Side-chain substitutions in a minibinder against bacterial adenosylmethionine decarboxylase

The binder covers a surface of bacterial adenosylmethionine decarboxylase made up of the edge of a β-sheet, an adjacent helix and the loop leading into that helix. All structures and binding outcomes described here are computational predictions, not experimental measurements.

Target sequence: MDDTGYHYLIDAHVKHPTLLLDASRLKNIFAEALEGFSVLNFVDHKFGEGGGVTGLFLLAESHCSYHTYPESAYIAIDVFTCGREPSEIVPKLIDSLDCEHHVIRYQRRGTCAIPRALHGEPQAHCVEV

Starting binder, 63 residues: VSKPFVVYQQADTEAEVLREVRLFAADLKRDLGFSDAAAARIERQALEQIRQGKTEVALTVQN

This is the structural model for those sequences.
Amino acid sequence: MDDTGYHYLIDAHVKHPTLLLDASRLKNIFAEALEGFSVLNFVDHKFGEGGGVTGLFLLAESHCSYHTYPESAYIAIDVFTCGREPSEIVPKLIDSLDCEHHVIRYQRRGTCAIPRALHGEPQAHCVEV
Amino acid sequence: VSKPFVVYQQADTEAEVLREVRLFAADLKRDLGFSDAAAARIERQALEQIRQGKTEVALTVQN
Repeated sequence: MDDTGYHYLIDAHVKHPTLLLDASRLKNIFAEALEGFSVLNFVDHKFGEGGGVTGLFLLAESHCSYHTYPESAYIAIDVFTCGREPSEIVPKLIDSLDCEHHVIRYQRRGTCAIPRALHGEPQAHCVEV
Repeated sequence: VSKPFVVYQQADTEAEVLREVRLFAADLKRDLGFSDAAAARIERQALEQIRQGKTEVALTVQN
């Protein structure tokens, strides 16, 4: 059983910052993008009048979260999955949030992300594709 | 039908970045049905930037 995780980090400015105040609409946008995944639980919080929204979807061995900052038209998004590459979610979110500018970073996670080079020779039996 | 997008990947060395990009392209083929040509385009983008000395590469993801 491999422990590989697929982690997308999205930083975006949205065209319409009033969306970033709307907890219900944000939940619906993310739930729709996550349609192909098993959602186990969801929690969110709105930080007062005019404040941002934090939402977190617990998925089967995975998560998706967002934090909004309406004052700067900014949203931070994590998409972290195990066992299944989630990259199709990314353009759906960018489109549904009507993002103006964004940066998407990707990082592979798991035991293989921990470096071995600290102390010695690489293991000869590691095979790469 | 997915839209093309640009993703950034980073590692400490050029060899590590290339390894990570190859694994990423393989994951896209396995899980999302990307063609060999689409995977090859991703790898070529990484190789070109690595030849320029970069350890953070920008990859256009398009099937």

The binder's first strand pairs with the target's sheet, while its first helix lies across target Tyr6, Glu85, Tyr106 and Arg108. Each trial is compared with the template, the best design up to that point, which is initially the starting binder. Target residues are marked as such, and all others belong to the binder.

Trial 1. Glu20, a first-helix residue that only grazes target Arg108, is changed to Ile. The modelled interaction is essentially unchanged, and the template stays. Ile20 has no persistent contact with the target, and although Arg19 gains a hydrogen bond to the backbone of target Cys112, no net benefit follows. Position 20 appears to be peripheral.

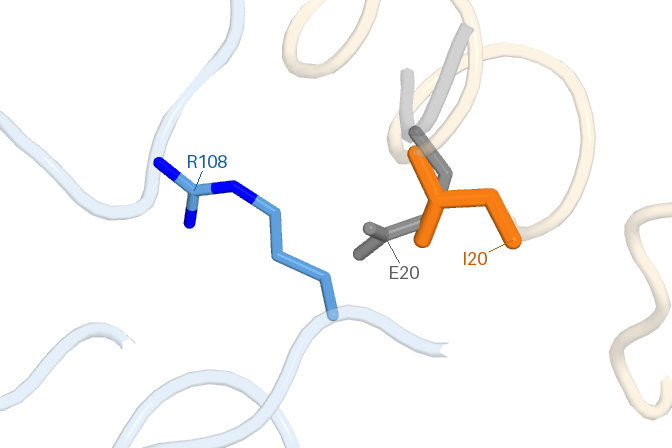
Glu20 to Ile near target Arg108, with the old side chain in gray, the new one in orange and the target in blue, as in all close-ups. These views use one predicted model apiece and draw its polar contacts as dashes; the discussion ignores those that don't recur across predictions.

Trial 2. Gln9 to Met is combined with Arg51 to Lys. Gln9, on the first strand, rests against target Tyr106, and Arg51, on the second helix, has no lasting target contact. The modelled interaction gets stronger, and both substitutions enter the template. Met9 still meets the tyrosine, while Lys51 remains out of contact. A flexible, nonpolar side chain plausibly suits the aromatic ring better than an amide does, though neither substitution is tested alone.

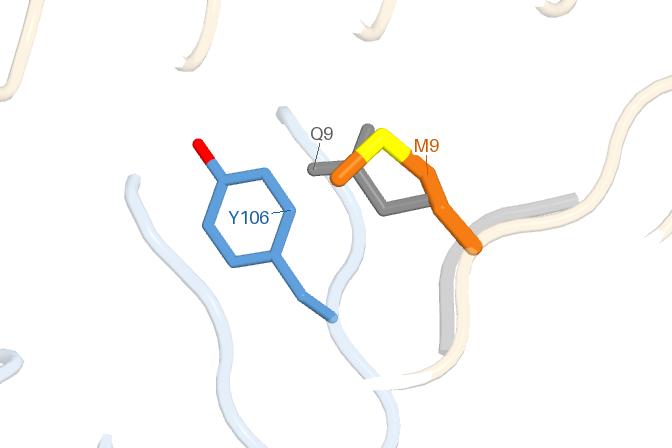
Gln9 to Met, shown with target Tyr106.

Trial 3. This trial makes Phe24 to Val and Leu32 to Ile, both in the first helix. Phe24 lies against target Tyr106 and Leu32 against target Glu85. The result is a much weaker modelled interaction, and the pair is discarded. Val24 still reaches the tyrosine, and Ile32 touches target Glu88 as well as Glu85. The loss may reflect valine's smaller surface or the poor fit of β-branched residues in a helix.

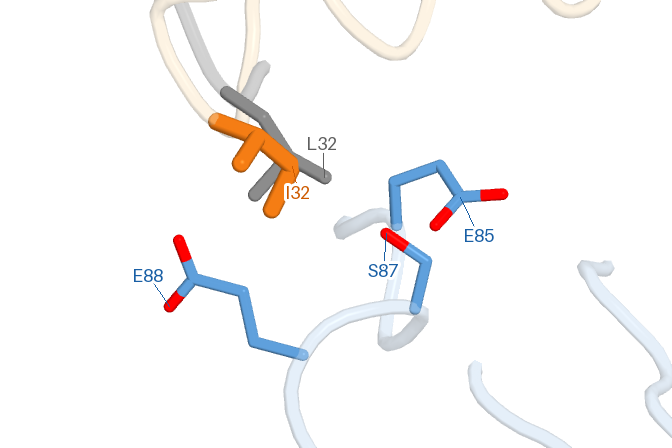
Leu32 to Ile, shown with target Glu85, Ser87 and Glu88.

Trial 4. Phe5 to Ile is paired with Asp27 to Phe. On the first strand, Phe5 nestles among target Tyr8, Ser87, Val90, Pro91 and Ile104. In the first helix, Asp27 touches target Tyr6 and forms a salt bridge with target Arg108. The modelled interaction gets much weaker, so neither is kept. Ile5 no longer reaches target Tyr8 or Ser87, and Phe27 trades the salt bridge for contacts with target Thr4, Val127 and Val129. An underfilled pocket and a bulky ring in a polar site could both contribute.

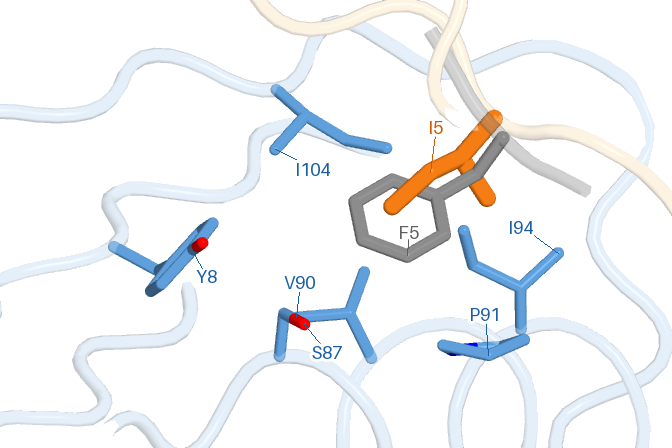
Phe5 to Ile, shown with target Tyr8, Ser87, Val90, Pro91 and Ile104.

Trial 5. The substitutions are Val6 to Asp, at a first-strand position that just brushes target Ile104, and Leu28 to Asn, at a first-helix position touching target Glu85. Together they weaken the modelled interaction and are dropped. Asp6 remains marginal, while Asn28 keeps its contact and adds a hydrogen bond to target Ser87. The contacts do not explain the decline, but aspartate is a poor strand former, and losing either hydrophobic residue could loosen the binder's fold.

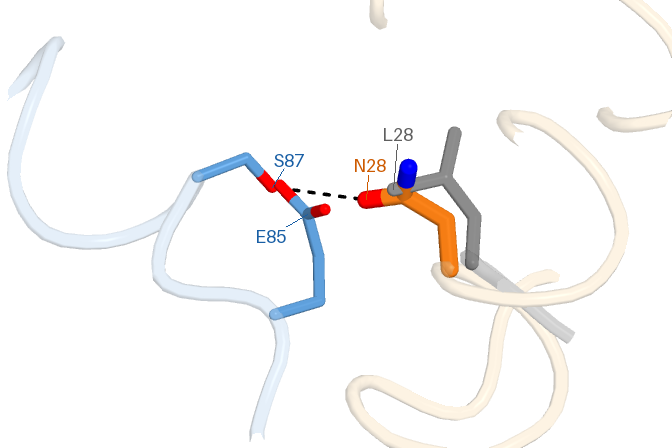
Leu28 to Asn, shown with target Glu85 and Ser87.

Trial 6. Val6 to Phe, again at the fringe of target Ile104, accompanies Leu23 to Ala in the first helix, where the leucine leans on target Arg108. The modelled interaction gets weaker, and the template stands. Phe6 gains no contact. Ala23 still touches the arginine, whose salt bridge passes from Asp27 to Glu20. Alanine may cover the arginine too sparsely, although the change at position 6 could equally be responsible.

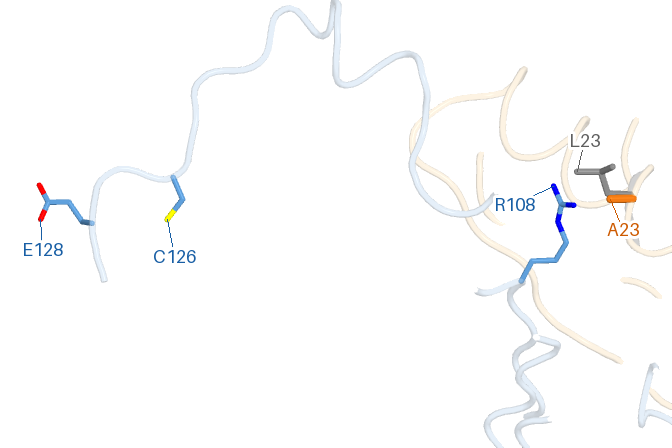
Leu23 to Ala, shown with target Arg108, Cys126 and Glu128.

Trial 7. Leu23 to Glu alters the same neighbor of target Arg108, this time alone. The modelled interaction holds about level, and Leu23 is retained. Glu23 and Glu20 both form salt bridges with the arginine, but Asp27 loses its own. The new charge pairs seem to replace the old one without adding to it.

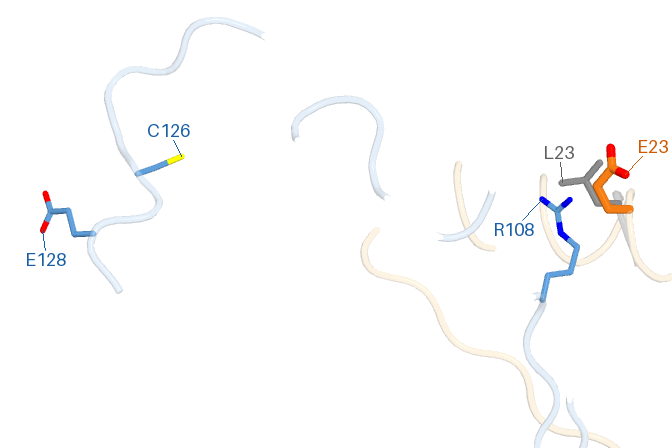
Leu23 to Glu, shown with target Arg108, Cys126 and Glu128.

Trial 8. Tyr8 to Ile is made together with Asp31 to Arg. The binder's Tyr8 touches target Val103 and pairs through its backbone with target Ile104 and Tyr106. Asp31, in the first helix, lies against target Glu85 and hydrogen-bonds to its backbone. This variant has a far weaker modelled interaction and is set aside. Ile8 preserves the strand pairing, but Arg31 loses hold of the target, and Arg30 gives up its hydrogen bond to target Tyr6. Arginine cannot accept a backbone hydrogen bond as aspartate can, which makes it the likelier, though unproven, cause.

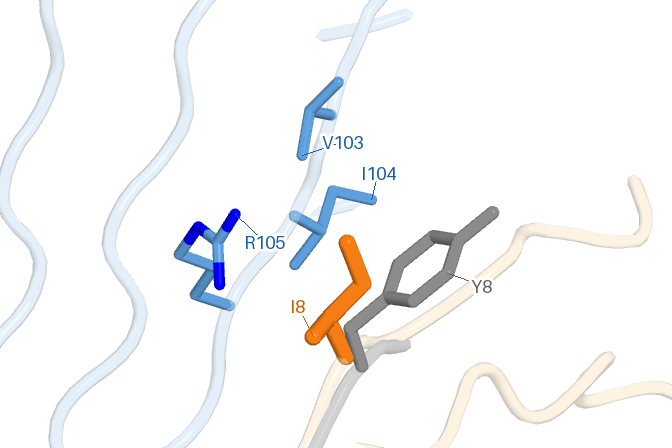
Tyr8 to Ile, shown with target Val103, Ile104 and Arg105.

Trial 9. Lys3, which forms a salt bridge from the N-terminal loop to target Asp95, is changed to Arg, and Leu28, beside target Glu85, to Asp. The modelled interaction gets weaker, and neither is carried forward. Arg3 maintains the salt bridge, whereas Asp28 brings a negative charge close to the glutamate. Repulsion may contribute, but since trial 5 also removes Leu28, loss of its hydrophobic bulk could underlie both results.

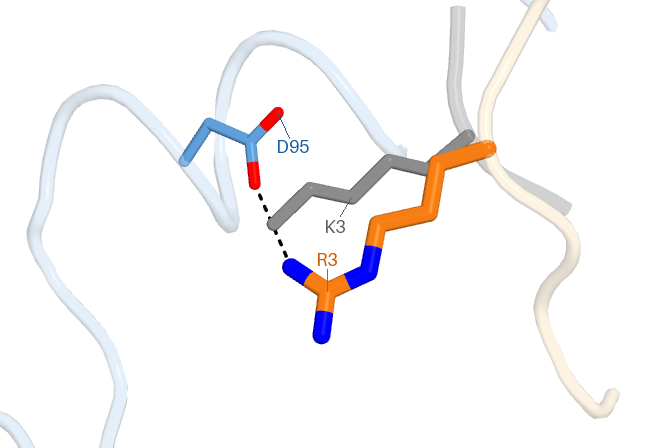
Lys3 to Arg, shown with target Asp95.

Trial 10. Glu56 to Asp shortens a second-strand residue that, in the current template, makes only glancing contact with target Arg105. There is no appreciable change in the modelled interaction, and Glu56 stays. Asp56 does form a salt bridge with the arginine. Such a pair at the rim of the interface probably gains little over interacting with water.

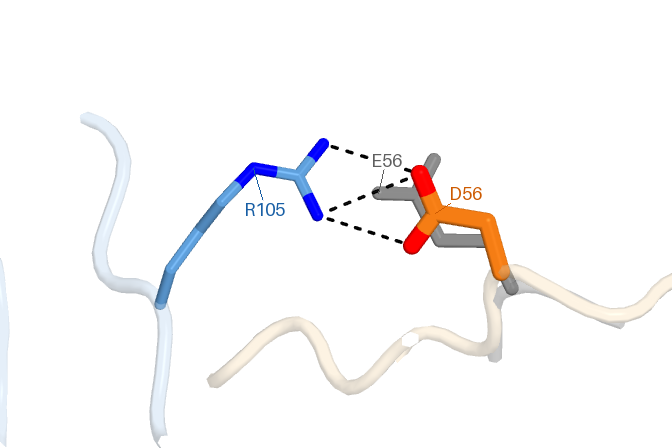
Glu56 to Asp, shown with target Arg105.

Trial 11. Val7 to Ile is combined with Ala39 to Val. Val7, on the first strand, contacts target Tyr8, Ile104, Arg105 and Tyr106, while Ala39, on the second helix, has no regular partner on the target. The modelled interaction stays much the same, as does the template. Ile7 keeps these contacts except that with Arg105, and Val39 makes none. Position 7 apparently accommodates a slightly larger β-branched residue.

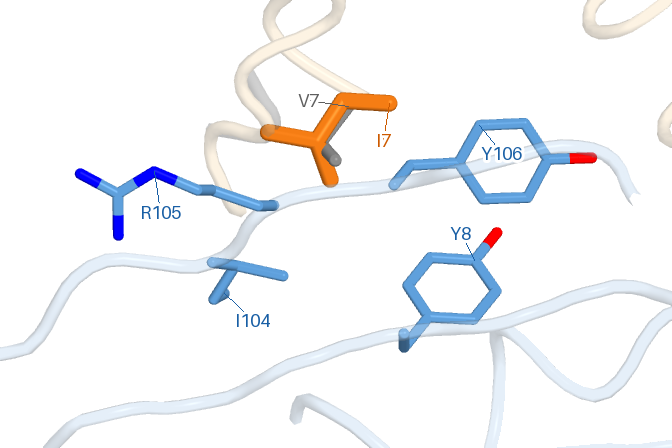
Val7 to Ile, shown with target Tyr8, Ile104, Arg105 and Tyr106.

Trial 12. Phe5 to Leu and Val7 to Leu alter the neighboring strand residues that share target Tyr8 and Ile104. The modelled interaction weakens sharply, and both are rejected. Leu5 retains only target Pro91 and Ile104, Leu7 retains only target Ile104 and Tyr106, and the salt bridge from Lys3 to target Asp95 disappears, as it also does in trial 4. This patch seems to need a particular shape as well as hydrophobicity.

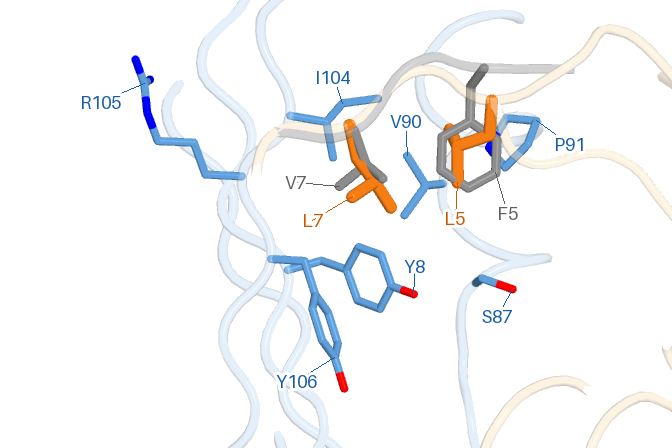
Phe5 to Leu and Val7 to Leu, shown with target Tyr8, Ser87, Val90, Pro91, Ile104, Arg105 and Tyr106.

Trial 13. Ser2, a loop residue skimming target Pro91, is changed to Thr, and Leu32, next to target Glu85, to Phe. A much weaker modelled interaction follows, leaving the template as it is. Thr2 has no stable contact. Phe32 reaches target Arg84 as well as Glu85, but Asp31 loses its hydrogen bond to the Glu85 backbone. The ring may crowd this polar loop, although its effect is not isolated.

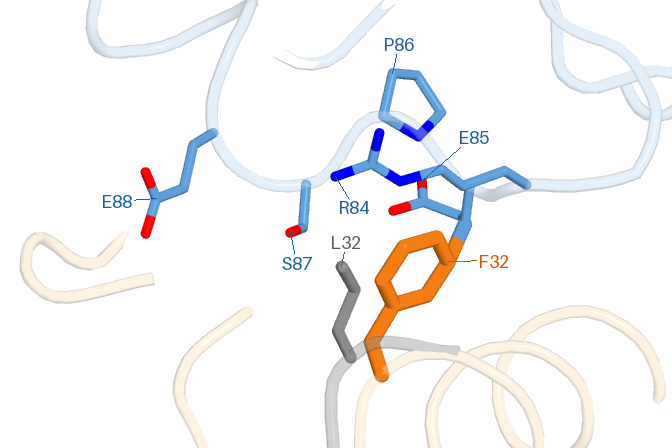
Leu32 to Phe, shown with target residues Arg84 through Glu88.

Trial 14. Asp27 to Leu, made alone, replaces the residue that touches target Tyr6 and pairs with target Arg108. The modelled interaction gets much weaker, and Asp27 is kept. Leu27 holds the tyrosine contact but cannot form the salt bridge, which moves to Glu20. The same transfer carries no net cost in trial 7, so the problem may be a larger, nonpolar group in a charged setting as much as the lost bridge.

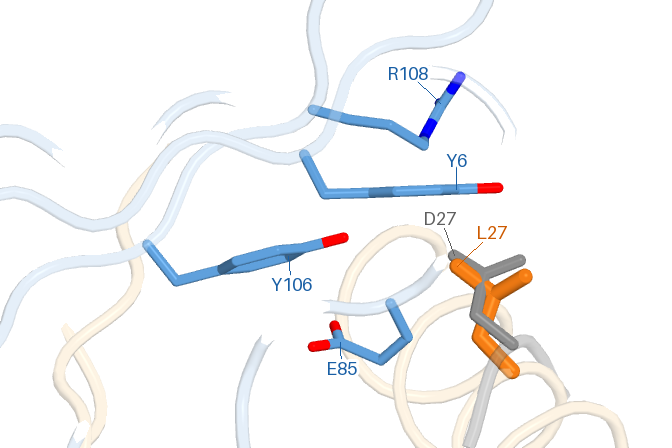
Asp27 to Leu, shown with target Tyr6, Glu85, Tyr106 and Arg108.

Trial 15. Asp27 to Glu keeps the charge beside target Tyr6 and Arg108 and adds a methylene. The modelled interaction becomes far weaker, and the substitution is not adopted. Glu27 touches target Tyr6 and hydrogen-bonds to target Tyr106, but it misses the arginine and approaches the like charge of target Glu85. Side-chain length appears to matter here as well as charge.

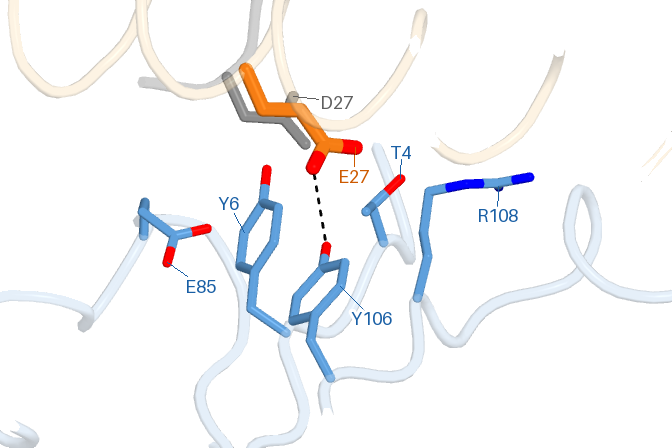
Asp27 to Glu, shown with target Thr4, Tyr6, Glu85, Tyr106 and Arg108.

Trial 16. Leu23, lying against target Arg108, is changed to His. The modelled interaction is about as strong as before, and the template is unaltered. His23 keeps the contact, and Glu20 again takes over the salt bridge from Asp27. Together with trial 7, this suggests that position 23 accepts varied side chains of moderate size.

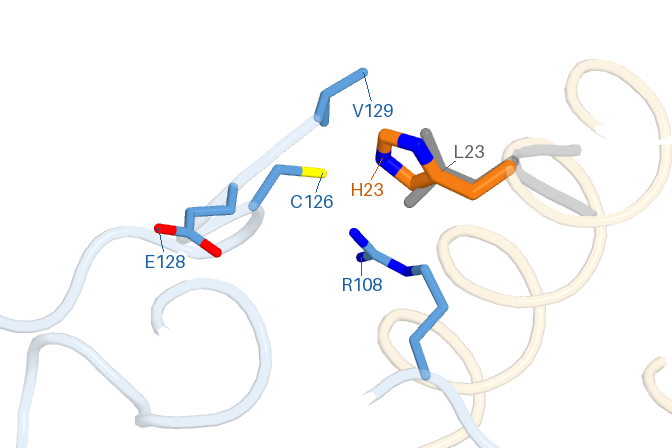
Leu23 to His, shown with target Arg108, Cys126, Glu128 and Val129.

Trial 17. Asp27 to Leu is now joined by Asp31 to Glu, changing the salt-bridge partner of target Arg108 and a residue bonded to the backbone of target Glu85. The modelled interaction gets much weaker, and the pair is dropped. Leu27 touches target Tyr6 and Glu85, while Glu31 stays against Glu85 without the hydrogen bond. Leu27 alone causes a large loss in trial 14, so the effect of Glu31 is uncertain beyond its failure to compensate.

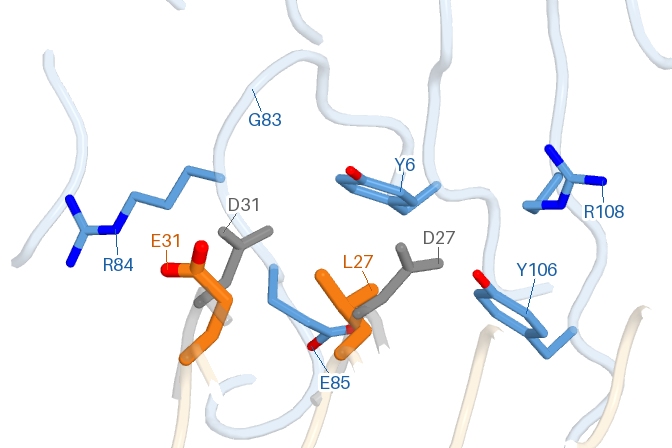
Asp27 to Leu and Asp31 to Glu, shown with target Tyr6, Arg84, Glu85, Tyr106 and Arg108.

Trial 18. Leu32 to Gln changes the first-helix residue that makes a nonpolar contact with target Glu85. The modelled interaction gets stronger, and this variant becomes the template. Gln32 hydrogen-bonds to the Glu85 backbone and rests against target Glu88, and Asp27 now also touches Glu85. A neutral amide likely suits this acidic stretch because it can bond to the backbone without adding charge, which Leu, Ile and Phe cannot do.

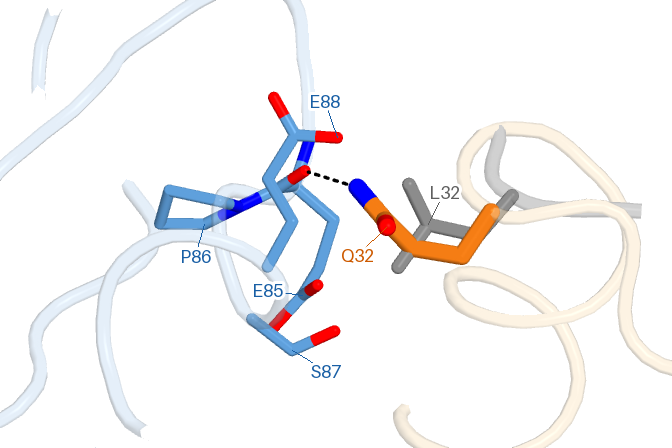
Leu32 to Gln, shown with target Glu85, Pro86, Ser87 and Glu88.

The best design overall carries Gln9 to Met, Arg51 to Lys and Leu32 to Gln. Its modelled interaction is much stronger than that of the starting binder, and its interface is predicted with confidence.

Final binder: VSKPFVVYMQADTEAEVLREVRLFAADLKRDQGFSDAAAARIERQALEQIKQGKTEVALTVQN

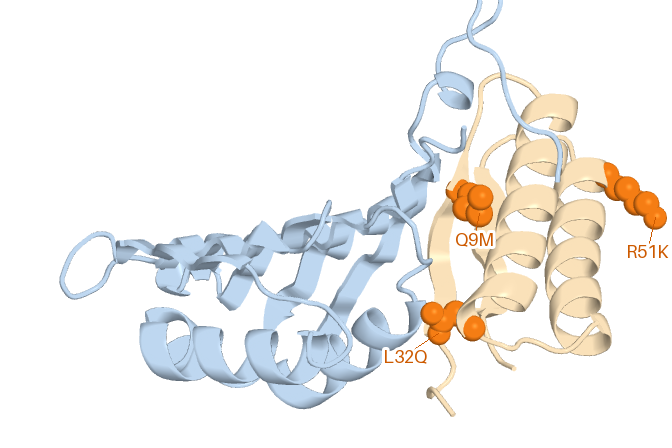
The final complex, with the target in pale blue, the binder in pale orange and the side chains that differ from the start as orange spheres.

For this target, the predictions favor a strand that pairs through binder position 8 with the backbone of target Ile104 and Tyr106. They favor an aromatic Phe5 in the pocket around target Val90, Pro91 and Ile104, a β-branched Val or Ile at position 7, and Met9 and Phe24 against target Tyr106. These preferences rest on paired substitutions, as does the case for keeping Leu28 hydrophobic.

Along the helix, the predictions favor precisely placed polar groups: the short acid Asp27 between target Tyr6 and Arg108, and Asp31 and the neutral Gln32 bonded to the backbone of target Glu85. The evidence is most direct at positions 27 and 32, where substitutions are tested alone. Positions 20, 23 and 56 tolerate some variation, and extra salt bridges from 23 or 56 bring no predicted gain. The changes to avoid are longer or nonpolar residues at 27 and, less certainly, aliphatic replacements for Phe5 or Phe24, polar residues at 28, arginine at 31 and a bulky ring at 32.